A protein surface that mixes aromatic rings with charged side chains asks two things of a binder: cover the greasy parts, and leave each charge either a partner or access to water. The mostly helical site on this DUF2624 domain-containing protein from Bacillaceae poses that problem to an antibody Fv.

Target: MNLYQQLVKQKLKTITPEELVAYSQDYGLPITVSQAKKILHLARTNDINVFDPQERKKWVRELAKITSPEIAKKANELFLKFVQKK

Starting Fv: VH: QVQLQQSGPRLVRPSQTLSLTCAISGDSISNRRVRWSWIRQSPSRGLEWLGRTYYRSQFFDDYAVSVKSRITVNPDTSRNQFTLQLNSVTPEDTALYYCARERLGALSGSYYIDYWGQGTLVTVSS VL: QSALTQPASVSGSPGQSITISCTGTSSDVGINYKVSWYQQHPDKAPKVLLYEVSKRPSGVSSRFSGSKSGNTASLTISGLQAEDQADYHCSSYFAILPPVFGGGTKLTVL

Here is the predicted structure of the unmutated complex.
Amino acid sequence: MNLYQQLVKQKLKTITPEELVAYSQDYGLPITVSQAKKILHLARTNDINVFDPQERKKWVRELAKITSPEIAKKANELFLKFVQKK
Amino acid sequence: QVQLQQSGPRLVRPSQTLSLTCAISGDSISNRRVRWSWIRQSPSRGLEWLGRTYYRSQFFDDYAVSVKSRITVNPDTSRNQFTLQLNSVTPEDTALYYCARERLGALSGSYYIDYWGQGTLVTVSS
Amino acid sequence: QSALTQPASVSGSPGQSITISCTGTSSDVGINYKVSWYQQHPDKAPKVLLYEVSKRPSGVSSRFSGSKSGNTASLTISGLQAEDQADYHCSSYFAILPPVFGGGTKLTVL
Repeated sequence: MNLYQQLVKQKLKTITPEELVAYSQDYGLPITVSQAKKILHLARTNDINVFDPQERKKWVRELAKITSPEIAKKANELFLKFVQKK
Repeated sequence: QVQLQQSGPRLVRPSQTLSLTCAISGDSISNRRVRWSWIRQSPSRGLEWLGRTYYRSQFFDDYAVSVKSRITVNPDTSRNQFTLQLNSVTPEDTALYYCARERLGALSGSYYIDYWGQGTLVTVSS
Repeated sequence: QSALTQPASVSGSPGQSITISCTGTSSDVGINYKVSWYQQHPDKAPKVLLYEVSKRPSGVSSRFSGSKSGNTASLTISGLQAEDQADYHCSSYFAILPPVFGGGTKLTVL
């Protein structure tokens, strides 16, 4: 497990729906507290590795159902931009 | 112009609580575009981020795993300041402590620190 | 240890260019995540020189430039001056995660 997988797992244990909303607003991804609760419930009940492309595609679909296709697409694009090594 | 002015005791005995204050001028502790953090520096560990508080619709806190069981960062909106409390200190906590402002760069970018306090050298010894 | 590796020291003569490296210790740490650089003179607080790899805040000399290649970011100081003698720290943020710092580099101007 790489460092970022460890850090994400640690943060996921403590982040609140309100904190997720605050971060989402910072990155231009406006979500509601209700949507944030659903996202965190799904993330905590499934051991999904967002750094694996196959698992991430599944997450993007579920995120689109909870929020919107537009938010899910932008979130995925931001994630890929942040983790791109080359 | 933003300034961060630190205050607090420079000598703390082992097992006591280290407490420092950072007073903000030229900005608000409730500024929704920034985060307020504490960072320490020692010869053995270099720069070490300890934690932050920030306001969006309420105050949120985030702490380094290494100190999470002992640290509290408290905002004080009436005095426009924030504090560091680090409980149960040992000589390993001897360091130069800085408060700092974290600022978001471009919307797709990352945070960086654009203002630092003057630093407070805290010695933990009996 | 630090997640970002910097050389402990570098030196140069006035007028030369020098480069300080900052390398992620894991292929998944940092360099793709918008490295920032801080200058710290003795007994002074750090000061931001660069953010988002290469962007300079207002008031920072154009002698300071930044780049990245692969897992390594570089700070380049051109036209080295005596006042550039200081410690230099790289740092990396990833979204909501805590920042990480390099170990620091002491620059000596000969």

All structures and binding outcomes here are computed, not measured. Numbering runs sequentially along each chain; binder residues carry VH or VL, and unprefixed residues are the target's. Each variant is built from and compared with the reference, the best design so far.

Q: Does VH F60L + VL S92T improve predicted binding?

A: No, it worsens it. VH F60 lies against E18, E19 and A22, while VL S92 only grazes Y4. The variant has no reliable modelled placement. Leucine may cover that helix less well than a flat ring, though either substitution could be responsible.

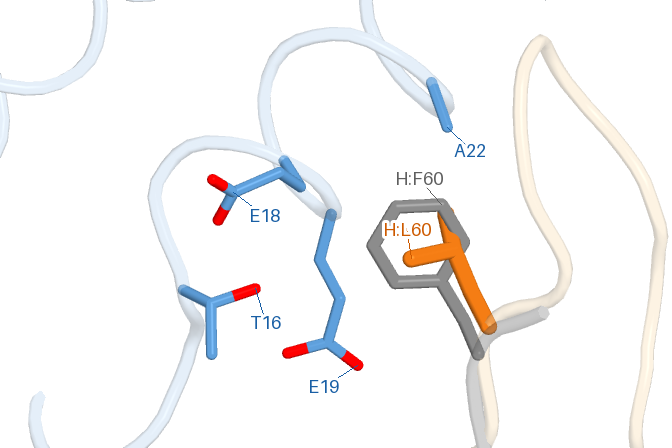
VH F60L near E18, E19 and A22, with the old side chain gray, the new orange and target residues blue. The close-ups each come from a single predicted structure, whose polar contacts are dashed; the text counts only contacts that most of the models share.

Q: Would VH Q58K + VL N32D be expected to bind less well than the reference?

A: No, about as well, so the reference stays. VH 58 remains at the fringe of E18. VL 32 loses its hydrogen bond to the Q84 backbone and its packing, perhaps offset by new contacts elsewhere with L3 and K81.

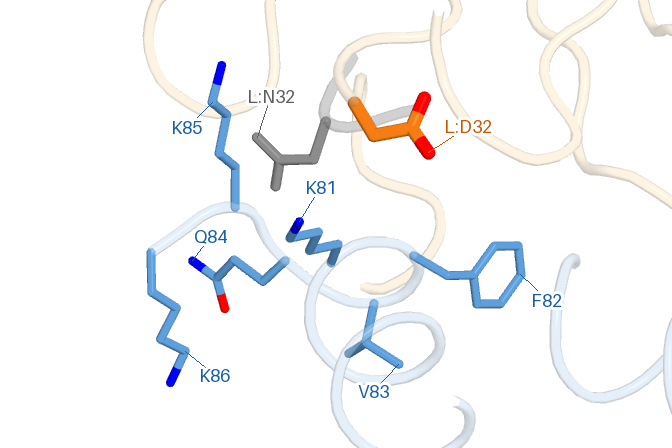
VL N32D beside the target stretch from K81 to K86.

Q: Is VH R35L + VL V29I predicted to be a stronger binder or a weaker one?

A: A weaker one, with an uncertain position on the target. In the reference, VH R35 brushes Y23 and VL V29 rests on Y4, where an extra methyl group might fit poorly.

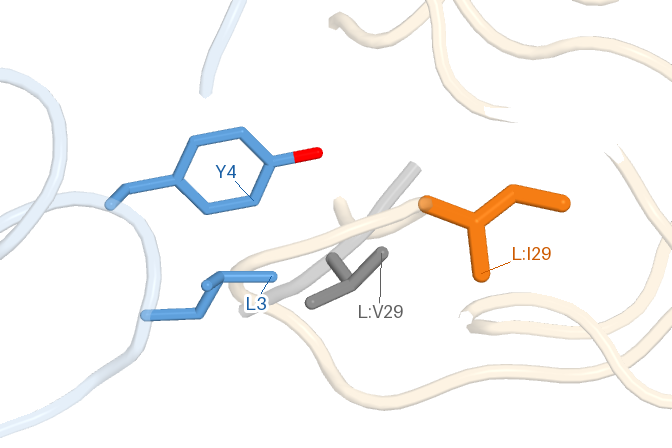
VL V29I near L3 and Y4, overlaid on the reference pose.

Q: Does VH R56A + VH S108Y + VH Y111N + VL L97H make a better predicted binder?

A: No, a worse one, with no dependable placement. It replaces two partners of D26: the salt-bridging VH R56 and the hydrogen-bonding VH Y111. Stranding that carboxylate is one plausible cost.

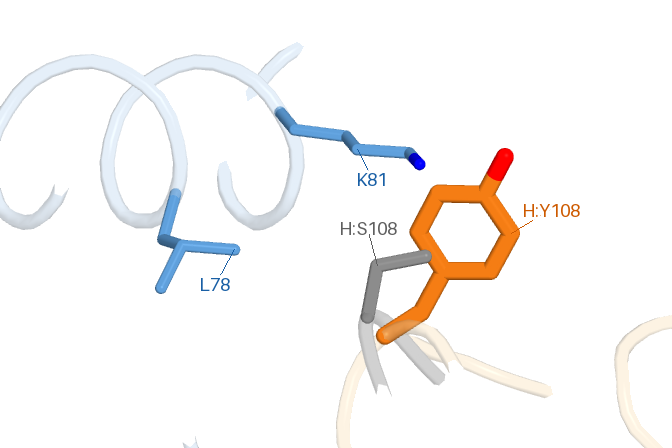
VH S108Y near L78 and K81, overlaid on the reference pose.

Q: Would VL D28N + VL L97R be expected to bind less well?

A: Yes, less well. VL D28 hydrogen-bonds to N2, and VL L97 sits against L7. The new contacts are unresolved, but charged arginine seems a poor partner for leucine.

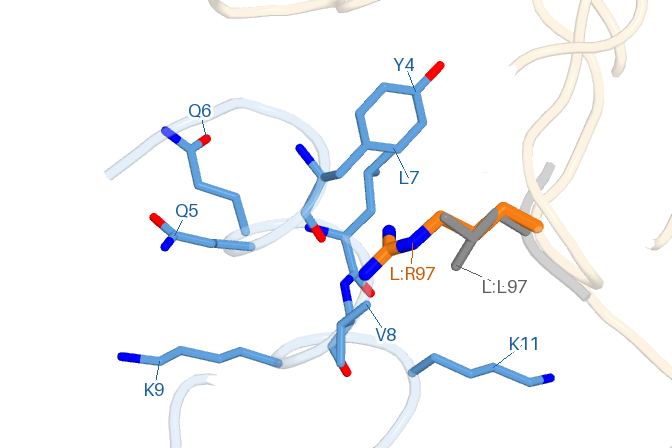
VL L97R near L7, V8 and K11, overlaid on the reference pose.

Q: Which describes VH L107R + VL L97F: stronger predicted binding, or weaker?

A: Weaker, and the complex is uncertain. VH L107 has no steady contact to lose, so suspicion falls on the bulkier ring beside L7, although the added charge could also matter.

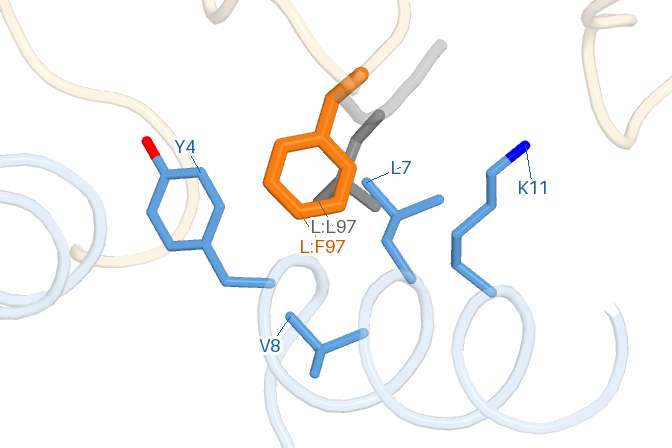
VL L97F among Y4, L7, V8 and K11.

Q: Does VH R35F + VL A95L improve predicted binding?

A: Yes, greatly, and this becomes the reference. Two marginal contacts turn substantial: VH F35 packs against Y23, while VL L95 reaches F79 and F82 and makes a backbone hydrogen bond to Y27. Burying more aromatic surface probably helps, though the two contributions cannot be separated.

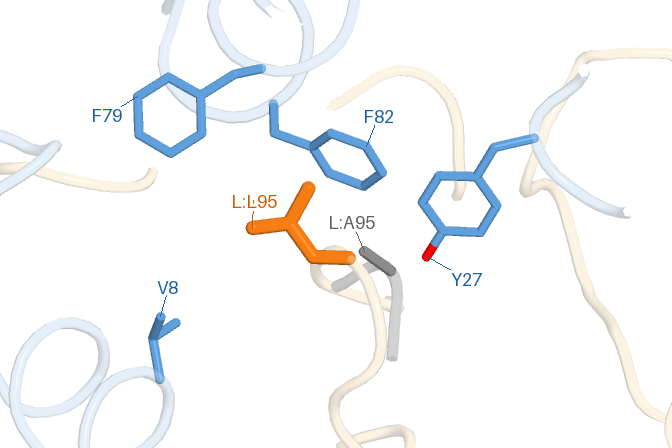
VL A95L among V8, Y27, F79 and F82.

Q: Would VH Q58M + VH Y111E + VL Y33S + VL Y93W be expected to bind less well than this reference?

A: Yes, far less well, with no trustworthy pose. VH Y111 hydrogen-bonds to D26, which glutamate would likely repel. VL Y33S also removes a ring that lies against K81.

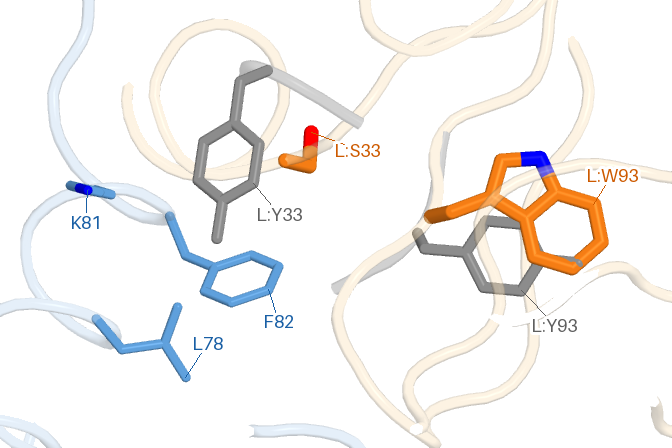
VL Y33S + VL Y93W near L78, K81 and F82, overlaid on the reference pose.

Q: Is VH F60K + VL N32L + VL K34Y + VL L95N modelled as stronger or weaker?

A: Much weaker, and it cannot be placed reliably. All three original VL residues touch F82. Polar asparagine at VL 95 probably suits that aromatic patch poorly, and VH 60 loses its ring over A22 too.

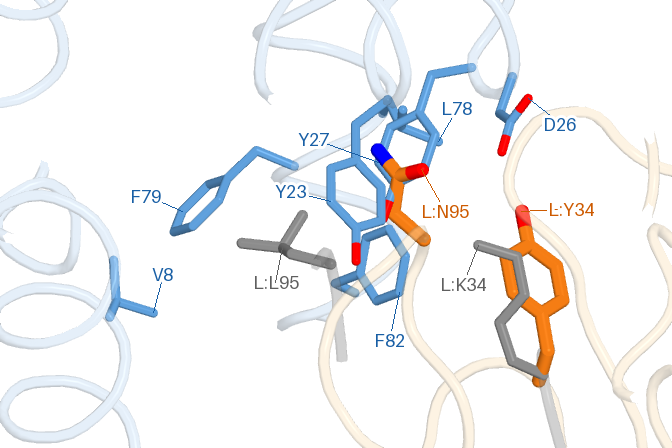
VL L95N + VL K34Y near Y27, F79 and F82, overlaid on the reference pose.

Q: Does VH L104M + VL Y93R make a better predicted binder?

A: No, a worse one. VH M104 gains packing with D26, and VL 93 shifts from skimming F82 to skimming Y4. Meanwhile VL V29 loses Y4 and VL F94 loses V8, but VL S92 gains a hydrogen bond to Y4. These mixed changes don't clearly explain the result.

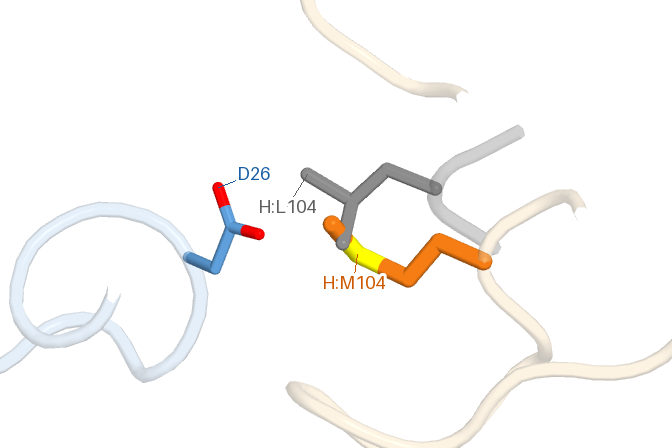
VH L104M beside D26.

Q: Would VH F35K + VH Y54R + VH G109L + VL D28N be expected to bind less well?

A: Yes, far less well, with no settled placement. Two rings against Y23 become positive charges, probably a poor exchange. Leucine might also disturb the backbone hydrogen bond between VH G109 and D26.

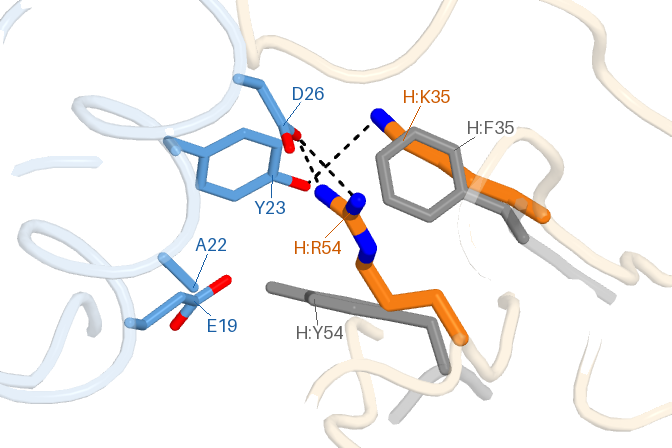
VH Y54R + VH F35K near E19, A22, Y23 and D26.

Q: Which describes VH R56Q + VH Y111W + VL D28E + VL Y33F: stronger predicted binding, or weaker?

A: Much weaker. The new geometry is uncertain, but D26 again looks relevant: glutamine cannot keep arginine's salt bridge, and tryptophan lacks tyrosine's hydroxyl. The VL substitutions also alter the partners of N2 and K81.

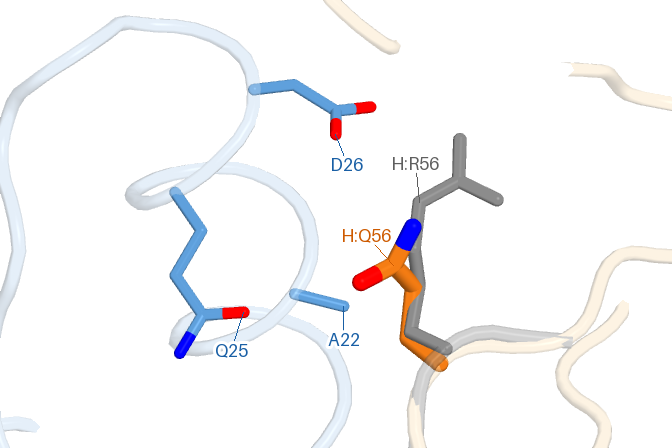
VH R56Q near A22, Q25 and D26, overlaid on the reference pose.

Q: Does VH Y54F + VL N32E improve predicted binding?

A: No, it makes it far worse, leaving no reliable complex. VH Y54 hydrogen-bonds to E19, and VL N32 rests on F82. Losing the tyrosine hydroxyl is a plausible cause, though this pair does not isolate it.

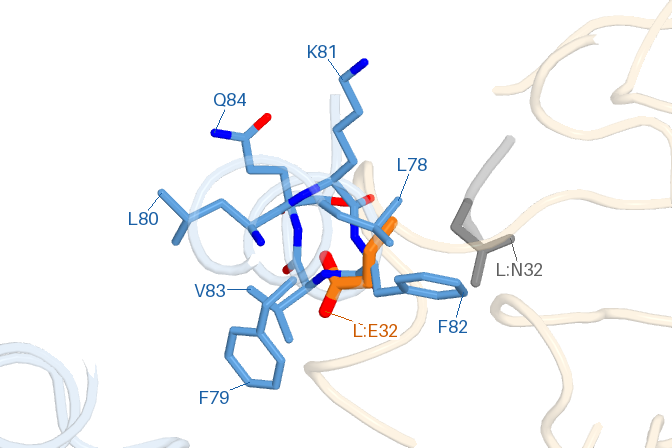
VL N32E near F82, V83 and Q84, overlaid on the reference pose.

Q: Would VL G30E + VL Y93L be expected to bind less well?

A: No, about as well, and neither substitution is kept. VL E30 forms a salt bridge with K85, while VL L93 stays peripheral. VH Y111 loses its hold on D26, which may cancel the gain.

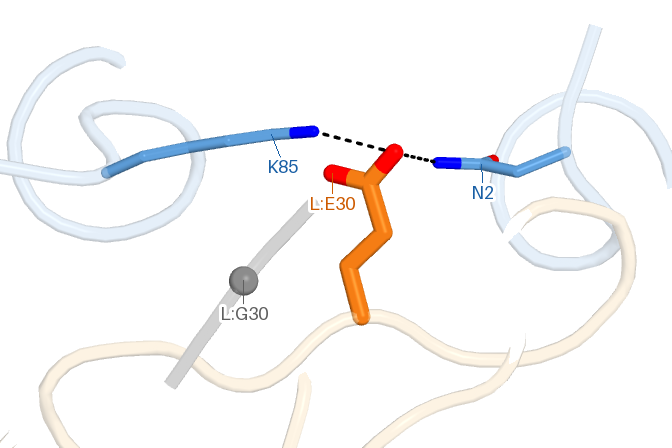
VL G30E with N2 and K85.

Q: Is VH S108L + VL K34R + VL F94P + VL L95Q predicted to be a stronger binder or a weaker one?

A: A much weaker one, with no dependable pose. In the reference, VL F94 contacts Y4, V8, F51, F82 and V83, and VL L95 covers F79 and F82. Proline and glutamine probably dismantle this hydrophobic cluster, though the other two substitutions may contribute.

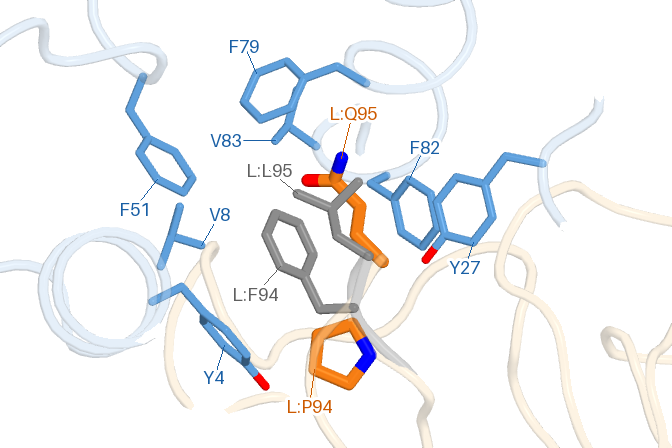
VL L95Q + VL F94P near Y4, F51, F79 and F82, overlaid on the reference pose.

Q: Does VL G30E + VL K34V make a better predicted binder?

A: Yes, a far better one, and it becomes the reference. VL E30 again pairs with K85, VL V34 keeps the F82 contact, and VL I96 gains Y27. Valine may suit the phenyl ring better than lysine does. Since VL G30E + VL Y93L also has the salt bridge, the accompanying substitution appears to matter.

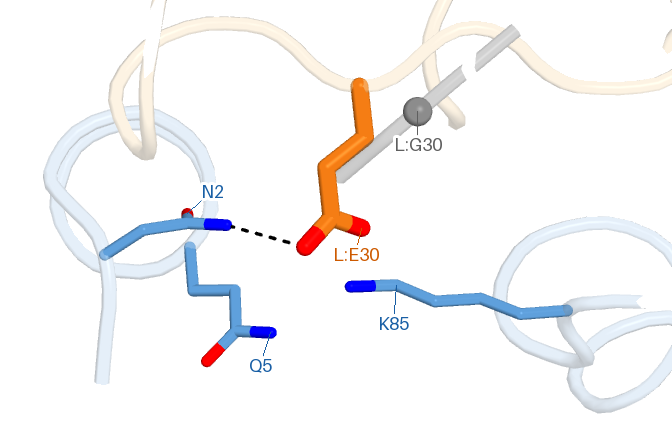
VL G30E with N2, Q5 and K85, the earlier binder overlaid on the variant's pose.

Q: Would VH Q58K + VH L104M + VH L107D + VL N32E be expected to bind less well than the reference?

A: No, it is predicted to bind better, and all four are kept. VH M104 extends from D26 to Y27. VL E32 adds a backbone hydrogen bond with F82 and packing with V83 and Q84, while VH K58 and VH D107 make little contact. VH Y54 moves its hydrogen bond from E19 to Y23. Three of these substitutions also appear in discarded variants, so context seems important.

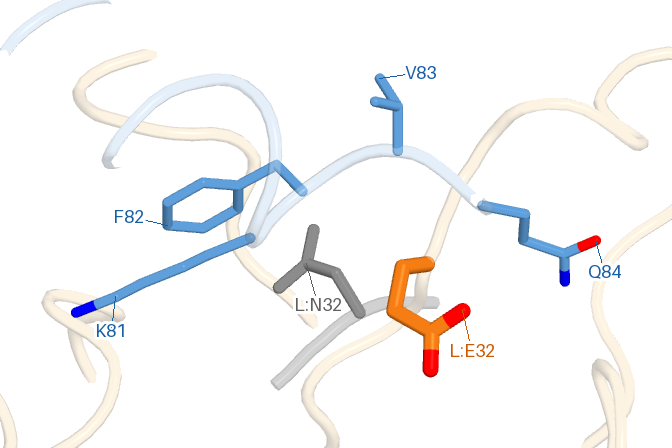
VL N32E beside K81, F82, V83 and Q84.

That variant is the best overall, predicted to bind far better than the start. It carries VH R35F + VH Q58K + VH L104M + VH L107D + VL G30E + VL N32E + VL K34V + VL A95L.

Final Fv: VH: QVQLQQSGPRLVRPSQTLSLTCAISGDSISNRRVFWSWIRQSPSRGLEWLGRTYYRSKFFDDYAVSVKSRITVNPDTSRNQFTLQLNSVTPEDTALYYCARERMGADSGSYYIDYWGQGTLVTVSS VL: QSALTQPASVSGSPGQSITISCTGTSSDVEIEYVVSWYQQHPDKAPKVLLYEVSKRPSGVSSRFSGSKSGNTASLTISGLQAEDQADYHCSSYFLILPPVFGGGTKLTVL

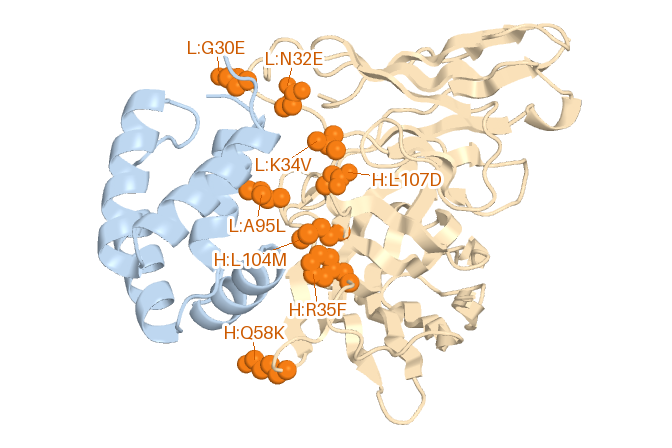
The final complex, with the target pale blue, the binder pale orange and changed side chains as orange spheres.

The predictions favor hydrophobic cover for this target's aromatic residues: VL F94 against Y4, F51, F79 and F82, aliphatic side chains at VL 95 and VL 96 near Y27, and VH F35 on Y23. Around that core, they favor a ring at VH 60, leucine at VL 97 and matched polar partners: tyrosine at VH 54, VH R56 and VH Y111 for D26, and VH D62 for K11. Glutamates at VL 30 and VL 32 can suit the target's C-terminal end, depending on the accompanying substitutions.

The changes to avoid, all inferred from combined substitutions, are putting polar or charged residues in the hydrophobic core, removing the VH Y54 hydroxyl, and stripping D26 of its partners.